The target is a DUF2971 domain-containing protein from an unclassified Lachnospiraceae bacterium, and the sequence here may be just one domain of it.

Target sequence: MENWEYELRSDIFNAFLANNKQAANSLIAKLMVEKNIGFFYRYRDLNMAEISTIRFDQLYLCRAIRFGNKKPNDIAMFKSYVACFTDRRFSLSMWSEYANNAKGICLEYSADDLAQFATDNDMFFSPVRYADNPLDISSKYSSVMTMMSKPKYESNEYEWRLWKVDMHSNDIGKLVSSISPRKIYVGRNADRESDLFDELVNVADEKEIDLIL

The binder is a helical miniprotein of 93 residues that starts as: MTLKDLDKLEKLIKKFEASEATKKEAQEFLDDIQDAEPFGAADPLLFQLQDIFLDMFLDPDDEDDKAENKKLAKKGVKIAYKFVKEERKKVKQ

In silico complex, binder last:
Amino acid sequence: MENWEYELRSDIFNAFLANNKQAANSLIAKLMVEKNIGFFYRYRDLNMAEISTIRFDQLYLCRAIRFGNKKPNDIAMFKSYVACFTDRRFSLSMWSEYANNAKGICLEYSADDLAQFATDNDMFFSPVRYADNPLDISSKYSSVMTMMSKPKYESNEYEWRLWKVDMHSNDIGKLVSSISPRKIYVGRNADRESDLFDELVNVADEKEIDLIL
Amino acid sequence: MTLKDLDKLEKLIKKFEASEATKKEAQEFLDDIQDAEPFGAADPLLFQLQDIFLDMFLDPDDEDDKAENKKLAKKGVKIAYKFVKEERKKVKQ
Repeated sequence: MENWEYELRSDIFNAFLANNKQAANSLIAKLMVEKNIGFFYRYRDLNMAEISTIRFDQLYLCRAIRFGNKKPNDIAMFKSYVACFTDRRFSLSMWSEYANNAKGICLEYSADDLAQFATDNDMFFSPVRYADNPLDISSKYSSVMTMMSKPKYESNEYEWRLWKVDMHSNDIGKLVSSISPRKIYVGRNADRESDLFDELVNVADEKEIDLIL
Repeated sequence: MTLKDLDKLEKLIKKFEASEATKKEAQEFLDDIQDAEPFGAADPLLFQLQDIFLDMFLDPDDEDDKAENKKLAKKGVKIAYKFVKEERKKVKQ
């Protein structure tokens, strides 16, 4: 990752930390233009839960406590929900770590569809900051913002996160409608003879989603 | 891909054979090509390279997979050299 991208990702992070959403959104748009980003990618293991989310135009958001610093007494982390994406269509680390050693799938989402989905559901879609300095978590949103910062040695993930804070929720995760992938890429090591793969093929046909084998 | 890109790729394959290449270096090569051609013109080549690198750099699930992964990696290297040879011919035409 080049220095200008590290800096721009940090500027976006600092804008959110300062609760300046308009500045954050302007900088996000600048990053997407500079990189000519049209799509985002989500690397997943293949299972019936993932196939169900595809069939029903849903996206699953996990509690942020699963992805951040496990600091005690961070109630906001239990009320924060996150889904992870990358701008890298070709990612060896994402296939390895998040798609079960390339046995899973990669879901391609339109950037415009994700932006509209985030707006429609009162969510934020923003890039992860890559830096090696510790964060202060004393502010109202600091716990979620610690989830939005990762060590520089992980910067080859080029990660973006869709996130929401819901202080009235006790849900362990959220299924949110309506978003659909434009394409599904099947992993190099996927079992193309399994019943699970056959179900994926059937759902992709039903949904008219382009399945890349 | 340029001849310069193919020279970098061949260097990376030789580093891998010497046990000196990392998955990160292979990823950086993919990123450089993708960022140079952001509208998808290089996608057919990037798909082939991703598959080659997955075969070369994928971690075993357990110790019983180590021998199979070494065999897969050797096959990946052979395919990688064939890829370089074929792409050099296309650039020279």

The site on the target combines the hydrophobic side chains F90, L92 and W95 with the loop arginines R88, R89 and R188. The binder meets it with helices 2 and 3 and the loop between them. All structures and binding outcomes here are computed predictions, with no measurements behind them.

Each mutant is made from the best design so far, called the template, and compared with it. Changes always refer to binder residues.

Could D35->P/L46->M weaken the interaction with the target? Yes, it is predicted to weaken it greatly, leaving no reliable bound pose. In the template, D35 in helix 2 forms a salt bridge with target R88, and L46 in helix 3 rests on target F90. Proline removes the charge and may distort the helix.

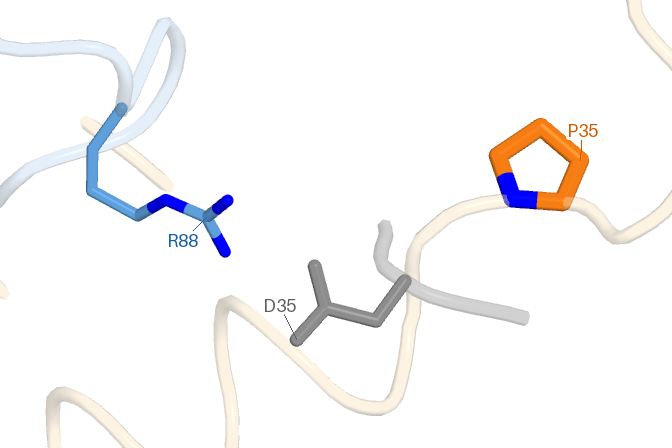
D35->P near target R88, overlaid on the template's pose, with the old side chain gray, the new one orange and the target blue. Only one of the repeated predictions is pictured each time, with dashes for its possible hydrogen bonds; only those that persist from model to model count as bonds in the text.

Does L30->A/F39->N qualify as an improvement? It doesn't; predicted binding falls sharply. In helix 2, the small alanine touches target F90 instead of L92, while the loop asparagine only grazes target N36, where phenylalanine sat. Both changes remove hydrophobic surface, which probably loosens the fit.

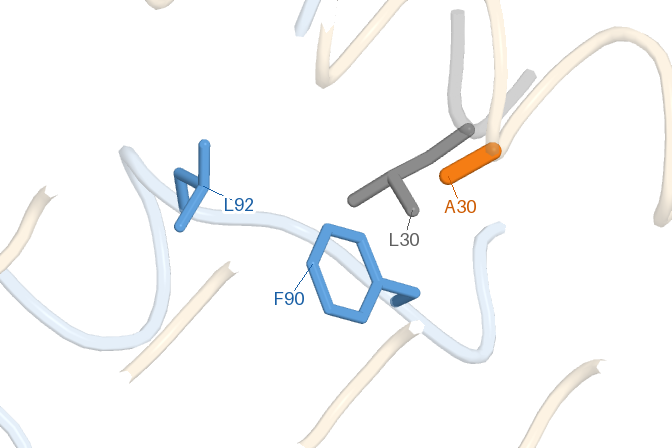
L30->A beside target F90 and L92.

Does Q50->N/D55->V raise binding? It doesn't; modelled binding is far lower. Q50 in helix 3 hydrogen-bonds to target W95 and the S91 backbone. Asparagine, one carbon shorter, still touches target F90 but makes neither bond. Valine stays against target R188 but cannot replace the aspartate's salt bridge.

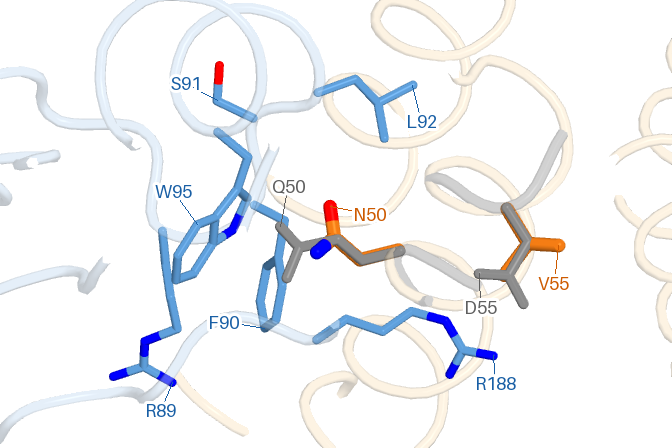
Q50->N/D55->V with target F90, S91, W95 and R188.

Does L30->Y/D59->E make this a weaker binder? Yes, a much weaker one by prediction. Tyrosine covers target F90 as well as L92, but binder Q27 and Q50 lose contacts with target S91, suggesting that the ring displaces its neighbors. The loop glutamate keeps the backbone hydrogen bond to target N101.

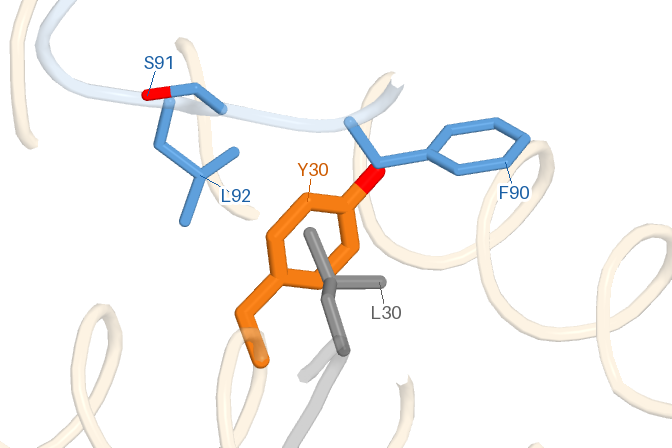
L30->Y beside target F90, S91 and L92.

Is F39->Y/G76->A worth pursuing? Yes, it is predicted to bind far better, and it becomes the template. Tyrosine lies against target N36 as phenylalanine did, and binder Q34 gains a hydrogen bond to the target's R89 backbone. Position 76 makes no lasting target contact, though alanine may stabilize helix 4 better than flexible glycine. The contacts do not explain so large a gain or show which change supplies it.

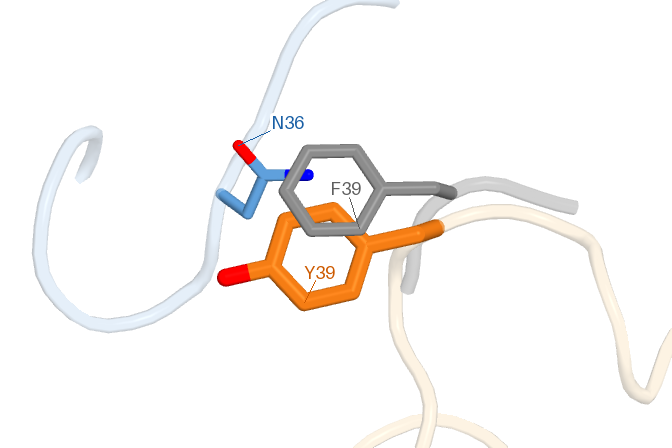
F39->Y beside target N36.

If we introduce Q27->T/L46->M, does binding go down? Yes, predicted binding drops. Q27 in helix 2 lies against target S91 and L92 and hydrogen-bonds to the L92 backbone. Threonine seems too short for this, only brushing target L92 and N156. Methionine keeps leucine's contact with target F90.

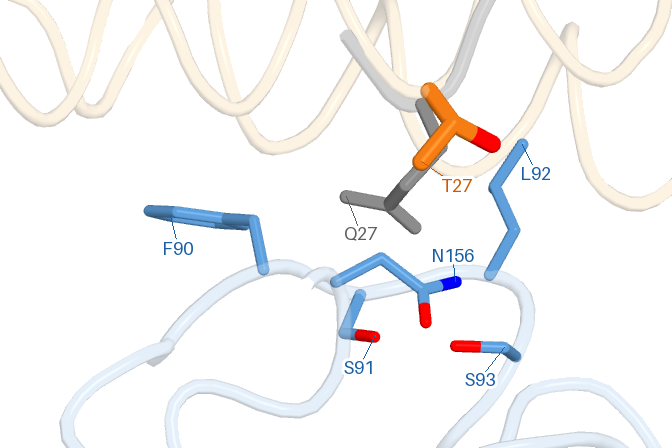
Q27->T near target S91, L92 and N156.

Could L30->W/D43->W/F47->Y weaken the interaction? Yes, a large loss is expected, and the binder cannot be placed with confidence. In the template, L30 touches target L92, D43 pairs with target R89, and F47 sits against target R89, F90 and Y185. Enlarging all three may overcrowd the interface.

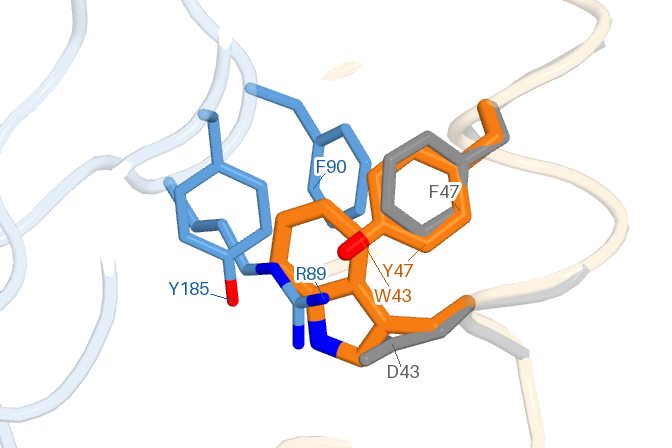
D43->W/F47->Y near target R89, F90 and Y185, overlaid on the template's pose.

Does F47->E/Q50->I/L58->G count as an improvement? It doesn't; computed binding goes far down. Glutamate gains a salt bridge with target R89 but gives up the ring's contact with target Y185. Isoleucine cannot hydrogen-bond to target W95, and glycine loses leucine's packing against target S96, N101 and A102. These losses appear to outweigh the new charge pair.

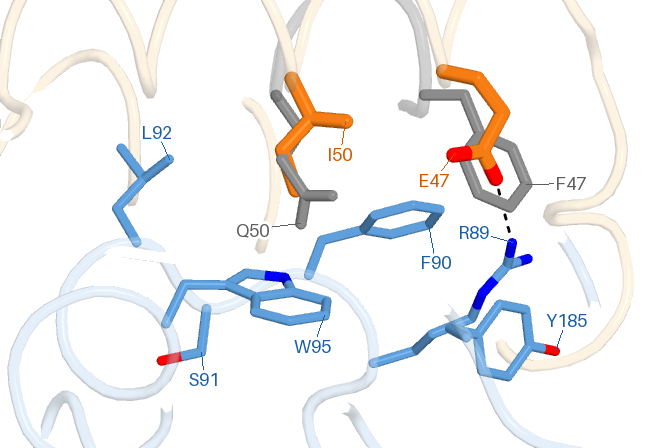
F47->E/Q50->I with target R89, F90, W95 and Y185.

Does Q27->R/D35->E/P38->E raise binding? No, it is predicted to lower it greatly, with no dependable pose. The changes put at risk Q27's bond to target L92 and P38's contact with target N36. Glutamate at 35 keeps the charge that suits target R88, but losing proline may loosen the loop.

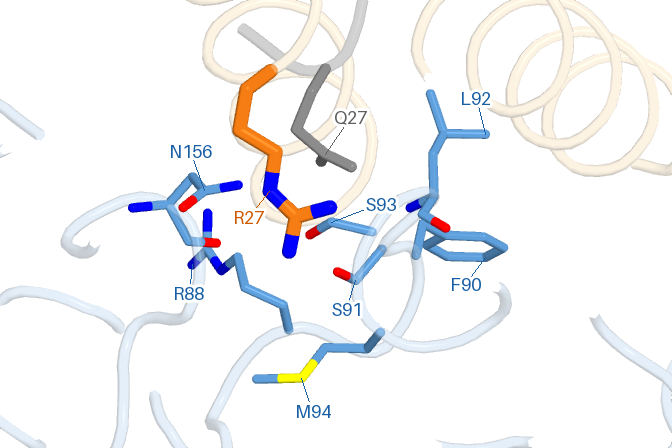
Q27->R near target S91 and L92, overlaid on the template's pose.

Does A26->Y/D35->S/Q50->Y make the binder weaker? Yes, far weaker in the model, and its placement is uncertain. A26 in helix 2 only skims target L92, yet there may be no room for a ring. Serine removes the charge facing target R88, and tyrosine probably cannot reproduce Q50's bond to target W95.

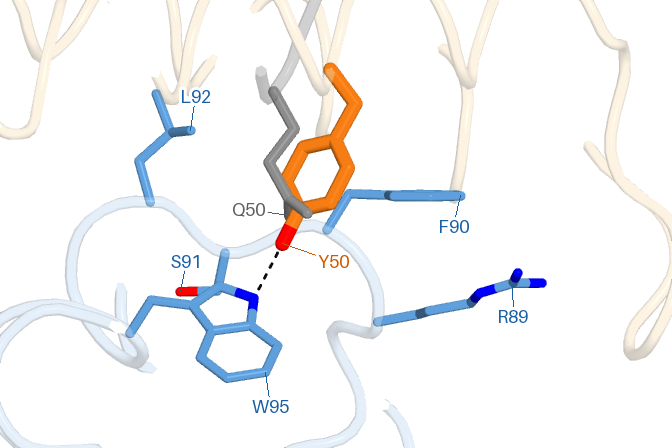
Q50->Y near target F90, L92 and W95.

Is L46->M/D51->L worth pursuing for binding? No, it is expected to bind much worse. Methionine again stays on target F90. D51 in helix 3 holds target R188 through a salt bridge and a backbone hydrogen bond, whereas leucine merely leans on it. The lost charge is the likelier cause, although L46->M is never tested alone.

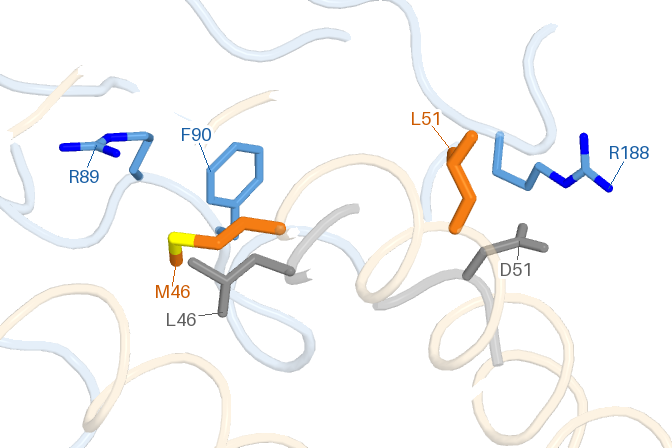
L46->M/D51->L with target R89, F90 and R188.

With D31->Q/P38->Q/Q50->M, does binding go down? Yes, predicted binding drops steeply, and no convincing pose emerges. The template's D31 contacts target R88 and Y158, and its P38 meets target N36. The mutant gives up an acid near an arginine, a rigid loop residue and the amide that bonds to target W95. Any of these could matter.

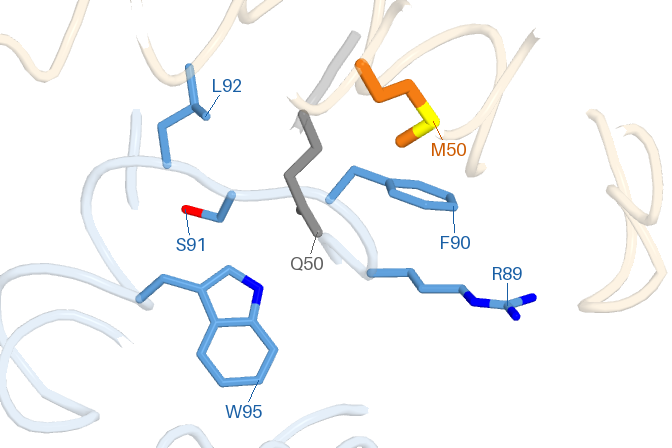
Q50->M near target F90 and W95, overlaid on the template's pose.

Could Q34->V/Q50->I weaken the interaction? Yes, it is predicted to weaken it severely, again without a trustworthy pose. Both glutamines combine packing with hydrogen bonds, Q34 to the target backbone at R89 and F90, and Q50 to target W95. Branched hydrocarbon side chains cannot supply those bonds.

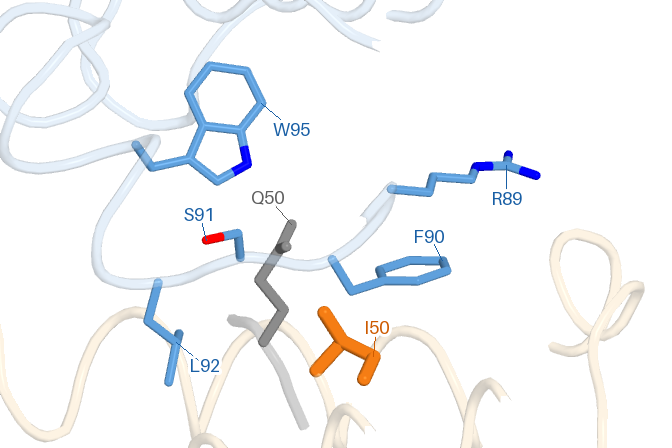
Q50->I near target F90 and W95, overlaid on the template's pose.

If only gains are kept, does Q34->E/D43->Y/Q50->E qualify? It doesn't; predicted binding is about flat, so the template stays. Tyrosine touches target F90 but loses the salt bridge to R89. Binder E50 now pairs with that arginine and still bonds to target W95, while binder E34 pairs with target R88. Glutamate has glutamine's reach, and its charge may offset the loss at 43.

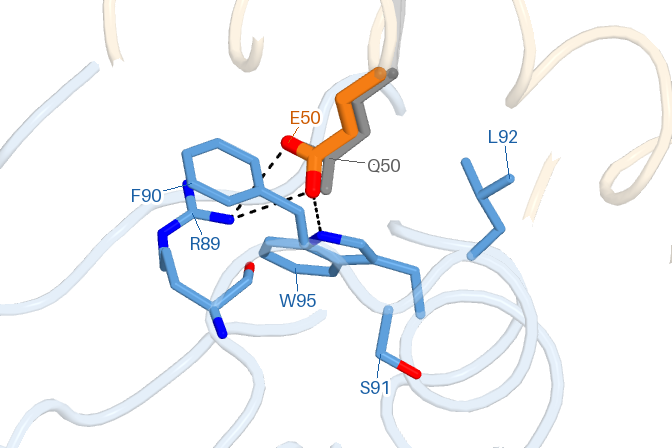
Q50->E with target R89, F90 and W95.

Does L46->D/Q50->F/D51->G raise binding? It doesn't; modelled binding falls a long way. Phenylalanine spreads over target F90, S91, L92 and W95 but lacks the hydrogen bond. Aspartate sets a charge against the target's F90 ring, and glycine loses the salt bridge to target R188. Broader packing does not appear to compensate.

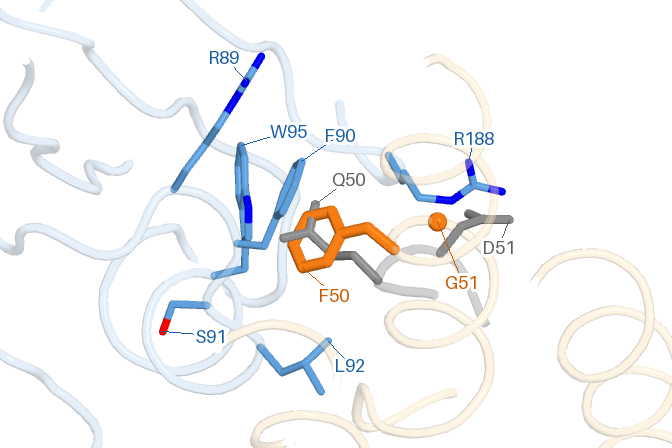
Q50->F/D51->G with target F90, L92, W95 and R188.

Does E37->L/L46->Q/V91->L make this a weaker binder? No, it is predicted to be a stronger one, and it becomes the template. Glutamine keeps the contact with target F90, the loop leucine just reaches target N36, and position 91 in helix 4 still has no lasting target contact. Elsewhere, binder L30 gains contact with target F90 and binder D31 pairs with target R88. Both contacts also appear in poorer mutants, so the source of the gain is unclear.

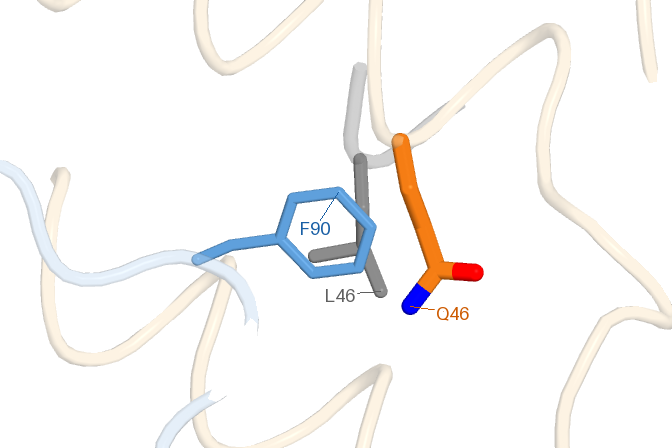
L46->Q beside target F90.

The best design carries E37->L/F39->Y/L46->Q/G76->A/V91->L. It is predicted to bind far better than the starting design, with a confidently modelled interface.

Its sequence is: MTLKDLDKLEKLIKKFEASEATKKEAQEFLDDIQDALPYGAADPLQFQLQDIFLDMFLDPDDEDDKAENKKLAKKAVKIAYKFVKEERKKLKQ

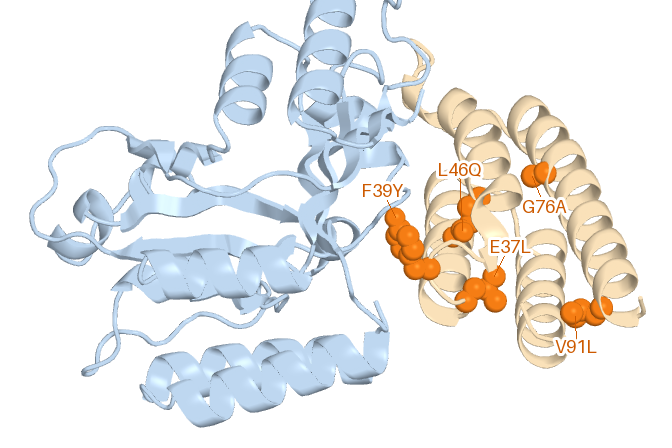
The final complex, with the target pale blue, the binder pale orange and the side chains that differ from the start as orange spheres.

For this target, the predictions favor a hydrophobic center ringed by acids. Binder L30, F47, F53, L54 and F57 cover the patch around target F90, L92 and W95, and binder L58 reaches target S96, N101 and A102. Binder D31 and D35 pair with target R88, binder D43 with R89, and binder D51 and D55 with R188.

They also favor polar side chains of the right length: glutamine at binder position 27, and glutamine or glutamate at 34 and 50, to bond with the target backbone and W95. Tyrosine suits binder position 39, where in the final model it lies against target F39 and R89 and hydrogen-bonds to target E108, K183 and Y185.

Because every mutant combines changes, rules for single positions remain inferences. The predictions argue against shrinking or enlarging binder L30, removing the acids that face target R188, and trading the hydrogen bond at binder position 50 for a shorter, greasier or bulkier side chain.